The target was the FIMAH domain-containing protein from Acrocarpospora corrugata.

Target sequence: MQTVQTVKFSLWTSTDEISALIDRFKAERKLTPAAAVKLQVRSARVMVSEDKGRERDKKKIVKKLERFVEAVNDPKIVSDAQIKATLLRDANALIVENGGTPEN

Starting nanobody, numbered sequentially along the chain: QVQLQESGGGLVQAGGSLRLSCAASGNTSSIFYTGWYRQAPGKEREFVAGIVDSYTDYADSVKGRFTISRDNAKNTVYLQMNSLKPEDTAVYYCAAITRGTYRLYWGQGTQVTVSS

A model of the two together, with the target as the first chain:
Amino acid sequence: MQTVQTVKFSLWTSTDEISALIDRFKAERKLTPAAAVKLQVRSARVMVSEDKGRERDKKKIVKKLERFVEAVNDPKIVSDAQIKATLLRDANALIVENGGTPEN
Amino acid sequence: QVQLQESGGGLVQAGGSLRLSCAASGNTSSIFYTGWYRQAPGKEREFVAGIVDSYTDYADSVKGRFTISRDNAKNTVYLQMNSLKPEDTAVYYCAAITRGTYRLYWGQGTQVTVSS
Repeated sequence: MQTVQTVKFSLWTSTDEISALIDRFKAERKLTPAAAVKLQVRSARVMVSEDKGRERDKKKIVKKLERFVEAVNDPKIVSDAQIKATLLRDANALIVENGGTPEN
Repeated sequence: QVQLQESGGGLVQAGGSLRLSCAASGNTSSIFYTGWYRQAPGKEREFVAGIVDSYTDYADSVKGRFTISRDNAKNTVYLQMNSLKPEDTAVYYCAAITRGTYRLYWGQGTQVTVSS
């Protein structure tokens, strides 16, 4: 039961879902265009790293996700607490999926 | 859906400059990310520079020497490479990601060789 819930959550969270969410928040005016652009640059680097799929790439994916998390935690980029929590939840799920340790 | 063609590579002496071009064709209006990557013999392909709109990001090893820029009228992204070092020798690839589908596309690559 717990394993099924964890696996579904992890399997449904992906970098393209994060990029789509950033675009949606921008369209809904919950992120400024400048903030969305900065987040999309970081998200795109994760997508490119995932394309290779090797074990060594998992460490690189975690590093890129940590840089994404760094941008989400910058109040100059993301000032809304609910937007921050949503993006961090998804990014931290991907960090765990790739063998990393999530940050708050 | 999207095709990418790199050009501008070649042989250059250390300290010299080159400008690479990544020309996009097909459904180019959906491209939101373009990045430059490089792969030296026996090494993994690594990030060099990326651009979304006018926001740019660089690998630490190229900051201050390389500049990524975009010409929307030509659907072309450039990489201006200055103060080239032998360590910059690699095949350079451009990559693009499209909005909506979030698919990744690669060019065929262009060789840059920096002689000492």

All structures and binding outcomes here were computed from a model's assessment of the interface, and none was measured.

## Round 1: Y58->S

The first swap, Y58->S, replaced a binder CDR2 tyrosine that made no lasting contact with the target. Computed binding was essentially unchanged, and the starting design remained the baseline. Serine also stayed clear of the target, suggesting that the ring contributed little.

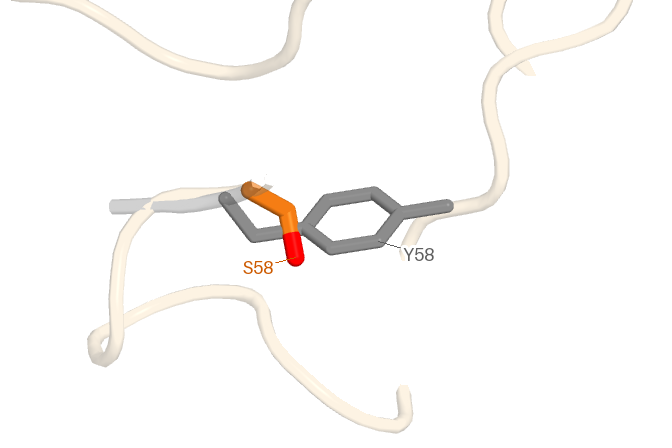
Y58->S, with no target residue near enough to draw; close-ups show old side chains in gray, new ones in orange and target residues in blue. Only one of the repeated predictions is pictured each time, with dashes for its possible hydrogen bonds; the text counts only contacts that most of the models share.

## Round 2: T28->V, F32->L, T98->L

Of these binder residues, only F32 in CDR1 touched the target, at Q40. The modelled interface improved, and all three swaps entered the baseline.

L32 still met target Q40, while V28 and L98 made no stable contact. Binder Y102 traded packing against target M47 for D23, and binder R99 approached the similarly charged target K26. The CDR3 loop may have settled more favorably, but no single swap could be credited.

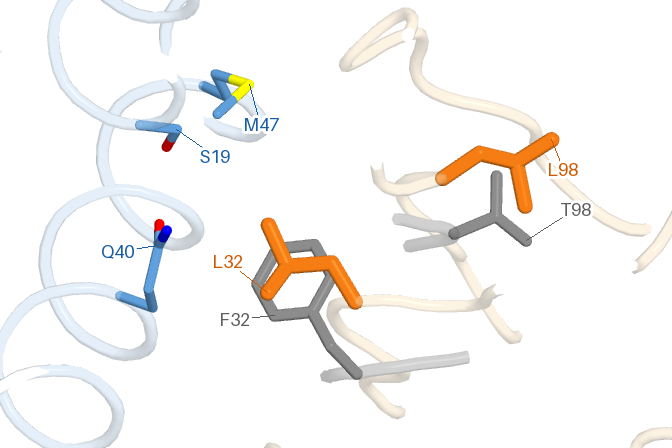
F32->L and T98->L, with target S19, Q40 and M47.

## Round 3: D57->N, L104->M

Binder D57 formed a salt bridge with target R45, and L104 in CDR3 rested against target V48 and D51. Computed binding held level, so neither swap was kept.

The binder shifted, placing N57 against target V41 and M104 against target A44 and M47. The new packing may have offset the lost charge pair.

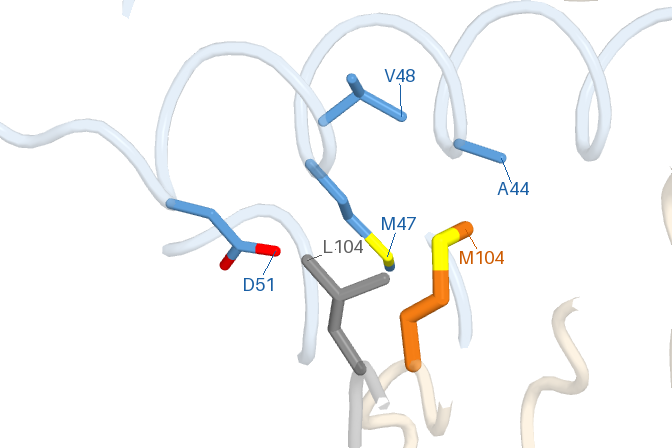
L104->M, with target A44, M47, V48 and D51.

## Round 4: D57->S

The CDR2 aspartate paired with target R45 was next replaced alone. Computed binding went down.

Serine only grazed target V41, and binder D53 lost contact with target V37. Losing the salt bridge probably mattered in this pose when little new packing compensated for it.

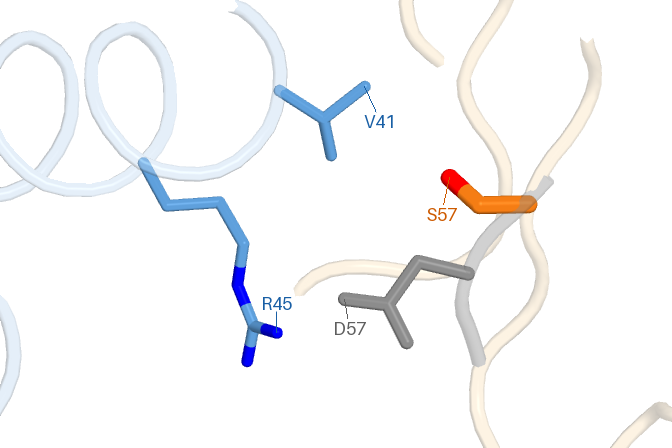
D57->S, with target V41 and R45.

## Round 5: Y33->F, I97->T, L104->M

Binder Y33 touched target A44, I97 touched target A44 and M47, and L104 touched target V48 and D51. The modelled interface deteriorated.

F33 met target V41 and A44, and M104 met target A44 and M47, but T97 had no regular partner. Binder W106 also lost a hydrogen bond to target D51. Smaller, polar threonine plausibly suited this nonpolar patch poorly, although its effect was not isolated.

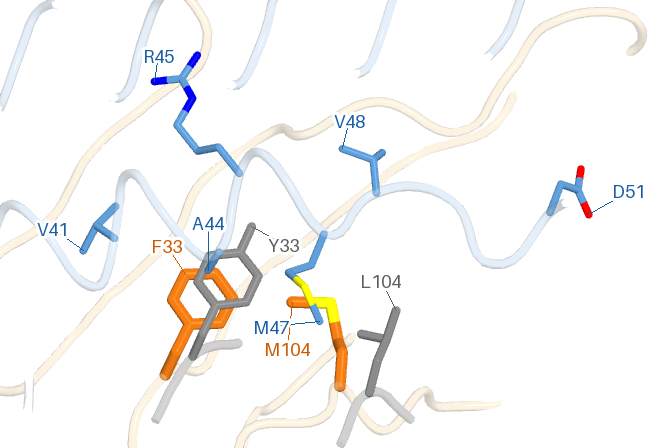
L104->M and Y33->F, with target V41, A44, M47, V48 and D51.

## Round 6: Y102->D

Y102 in CDR3 lay across target D16, S19, A20 and D23, and hydrogen-bonded to D23. The swap was expected to reduce affinity.

Aspartate merely brushed target D16, and binder W106 lost its hydrogen bond to target D51. The likely cost came from removing a broad ring and bringing negative charge to an acidic surface.

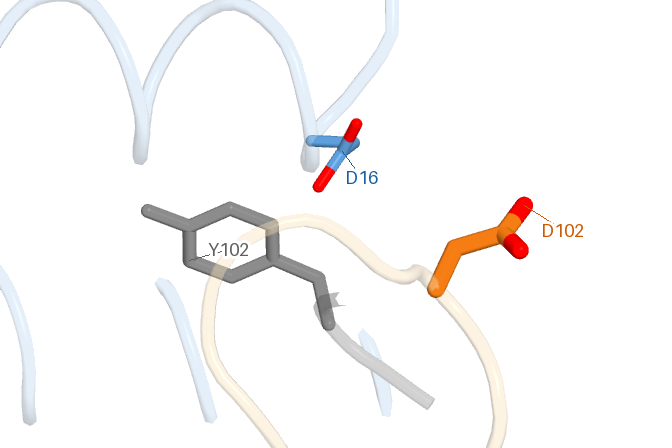
Y102->D, with target D16 and the old binder superimposed on the new pose.

## Round 7: L104->F

This swap replaced the binder leucine beside target V48 and D51 with an aromatic residue. Computed binding fell.

F104 lay against target A44 and M47. Despite new polar contacts elsewhere, binder I97 lost target M47, and binder W106 lost target V48 and D51. Since flexible methionine had been tolerated in round 3, the rigid ring may have displaced its neighbors.

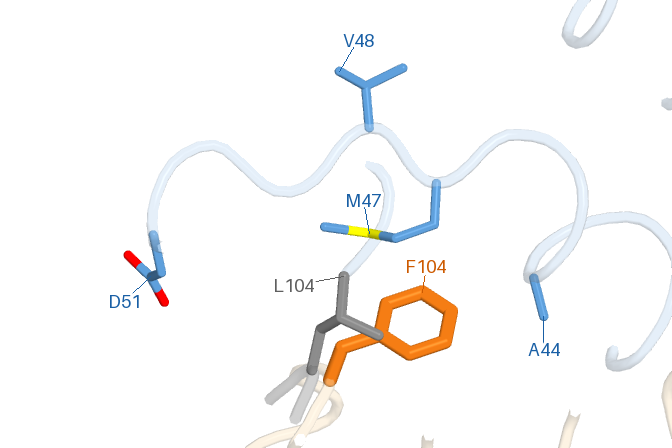
L104->F, with target A44, M47, V48 and D51.

## Round 8: L32->E, Y102->K, R103->A

Binder L32 touched target Q40, Y102 covered the target helix from D16 to D23, and R103 had no consistent partner. Together, the swaps made the modelled interface deteriorate.

K102 hydrogen-bonded to target S19 and formed a salt bridge with target D23, while binder R99 lost its own bridge to D23. E32 retained target Q40 but sat near that same aspartate. One charge pair had thus replaced another, possibly with added repulsion.

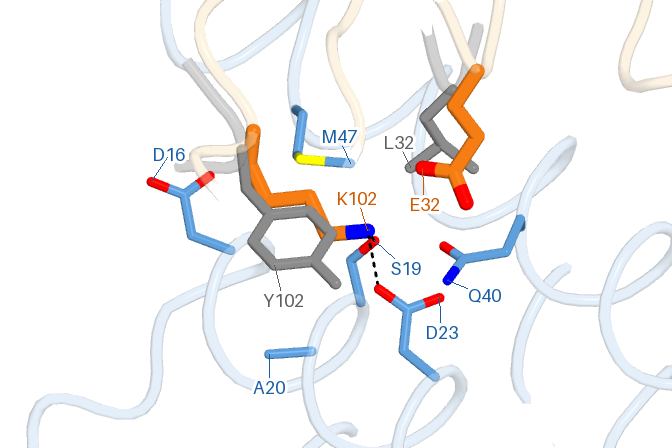
Y102->K and L32->E, with target D16, S19, A20, D23 and Q40.

## Round 9: D53->E

D53 in CDR2 leaned on target V37. Lengthening it was expected to leave affinity about the same, and the baseline stood.

Glutamate kept that contact and formed a salt bridge with target K26. The attraction may have been canceled by the cost of desolvating and ordering flexible side chains.

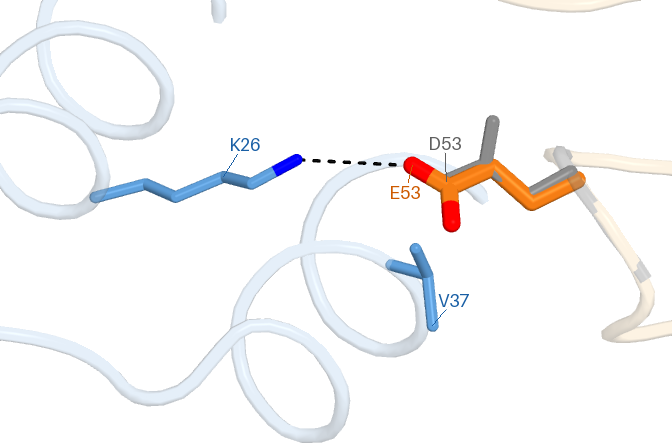
D53->E, with target K26 and V37.

## Round 10: L32->A, R103->L

Binder L32 contacted target Q40, whereas R103 had no persistent contact. Computed binding went down sharply.

Neither new residue engaged the target. Target D23 lost both its salt bridge with binder R99 and its packing with binder Y102. Either swap could have unsettled CDR3, which would explain damage beyond the edited positions.

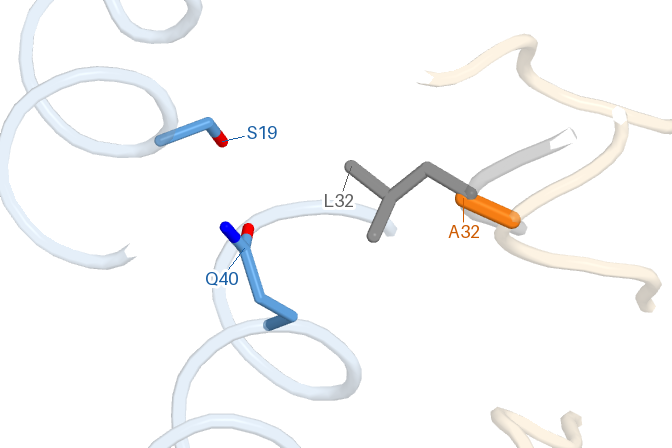
L32->A, with target S19 and Q40.

## Round 11: V52->Q

V52 in CDR2 nestled against target V37, Q40 and V41. The swap was expected to enhance affinity, and it joined the baseline.

Glutamine retained only target V37, but the binder repositioned. Its L32 moved from target Q40 to D23, and its Y33 reached target V41. Framework E44 gained a hydrogen bond to target S49 and moved away from the negative target D57. The benefit probably came from this wider rearrangement.

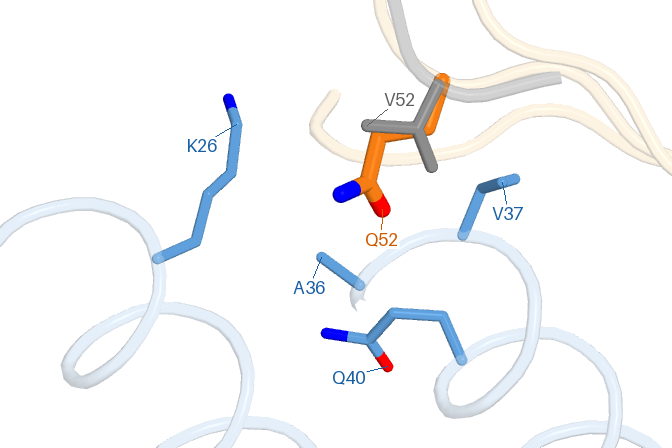
V52->Q, with target K26, A36, V37 and Q40 and the old binder superimposed on the new pose.

## Round 12: S29->N, T101->V

S29 in CDR1 had no stable target contact, and T101 in CDR3 only skimmed target D16. Computed binding went up, and both swaps were carried forward.

The new residues touched no more than the old ones, but binder R103 gained a salt bridge with target D51. An indirect change in loop shape was plausible, though neither swap was tested alone.

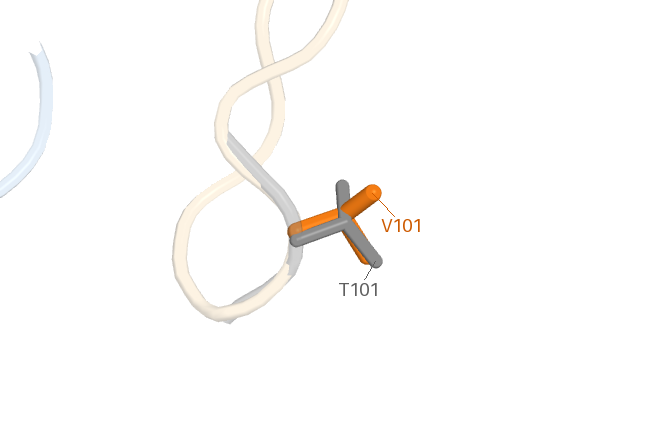
T101->V, with no target residue near enough to draw.

## Round 13: Y55->I, R103->Y

In this baseline, binder Y55 covered target P33, A34 and V37. Binder R103 touched target D16 and formed salt bridges with target E50 and D51. The modelled interface deteriorated markedly.

I55 kept target P33 and V37 but lost A34, while Y103 scarcely reached target D16. Binder L104 and W106 also lost contacts. Removing positive charge from an acidic patch was a likely cause, although the smaller residue at 55 may have contributed.

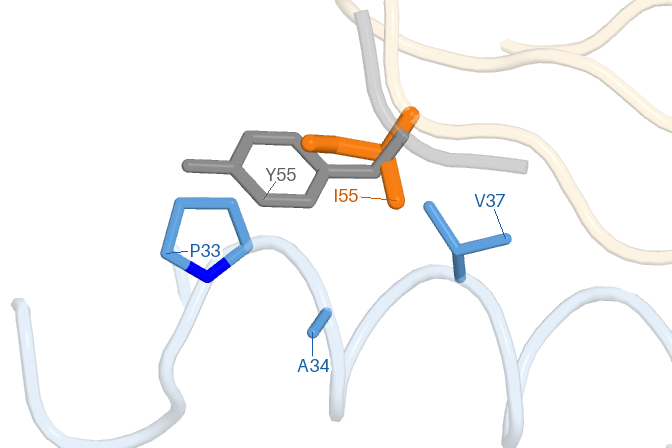
Y55->I, with target P33, A34 and V37.

## Round 14: Q52->L, D53->L

Binder Q52 rested on target V37, and binder D53 by now formed a salt bridge with target K26. The paired leucines were expected to reduce affinity greatly.

The variant could not be placed reliably on the target, so its contacts offered no explanation.

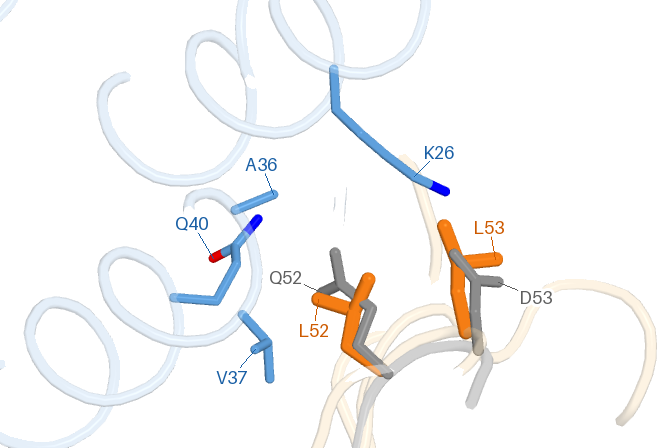
Q52->L and D53->L superimposed on the earlier design's pose, with target K26, A36, V37 and Q40.

## Round 15: T34->M, T56->G, Y58->S

Binder T56 lightly touched target V37, while T34 and Y58 had no lasting partners. Computed binding hardly moved, and the baseline was retained.

None of the replacements engaged the target. Binder L104 lost target A44 and binder W106 lost its hydrogen bond to target D51, suggesting that this bond alone did not explain the earlier declines.

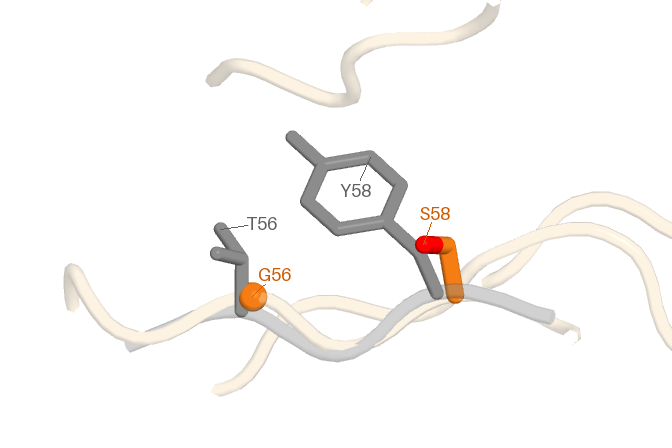
T56->G and Y58->S, with no target residue near enough to draw.

## Round 16: T34->M, D57->A

Binder T34 made no regular contact, and binder D57 now paired with target K38 instead of R45. The modelled interface was about as good as before, and the swaps were not kept.

M34 found no partner, and A57 just grazed target V41. The charge at 57 appeared more dispensable in this pose than in round 4.

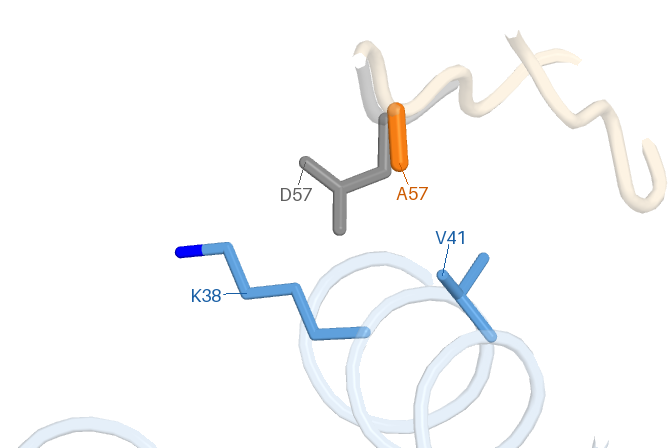
D57->A, with target K38 and V41.

## What the predictions favored

The best design came from round 12 and carried T28->V, S29->N, F32->L, V52->Q, T98->L and T101->V. Its interface was predicted with confidence, and its computed binding was far above that of the start.

Final sequence: QVQLQESGGGLVQAGGSLRLSCAASGNVNSILYTGWYRQAPGKEREFVAGIQDSYTDYADSVKGRFTISRDNAKNTVYLQMNSLKPEDTAVYYCAAILRGVYRLYWGQGTQVTVSS

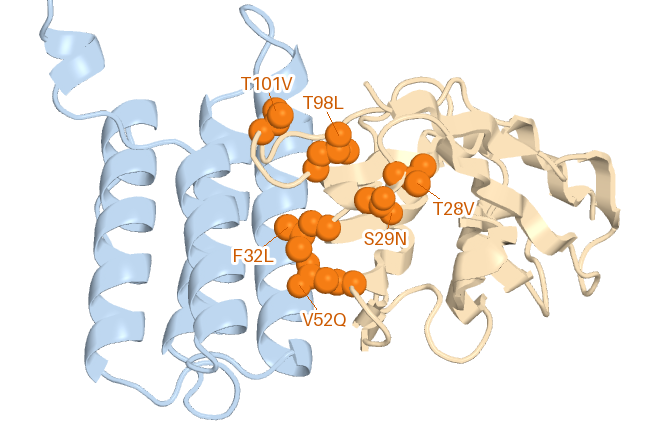
The final complex, with the target in pale blue, the binder in pale orange and side chains changed from the start as orange spheres.

The predictions favored a CDR3 that complemented the target's acidic patches: R99 and the hydrogen-bonding ring of Y102 at target D23, and positive R103 at target E50 and D51. Aliphatic I97 and L104 covered the target's A44 and M47 patch. Framework Y37, F47 and W106 extended the packing, while framework E44 paired with target K60 and K64.

In the other binder loops, the favored combination was leucine at 32, glutamine at 52, an acid at 53 facing target K26, and tyrosines at 33 and 55 against nonpolar surface. Binder positions 34, 56, 57 and 58 appeared tolerant in the final pose.

The predictions argued against aspartate at 102 and phenylalanine at 104. They also disfavored combinations that put alanine or glutamate at 32, threonine at 97, an uncharged residue at 103, or leucines at both 52 and 53.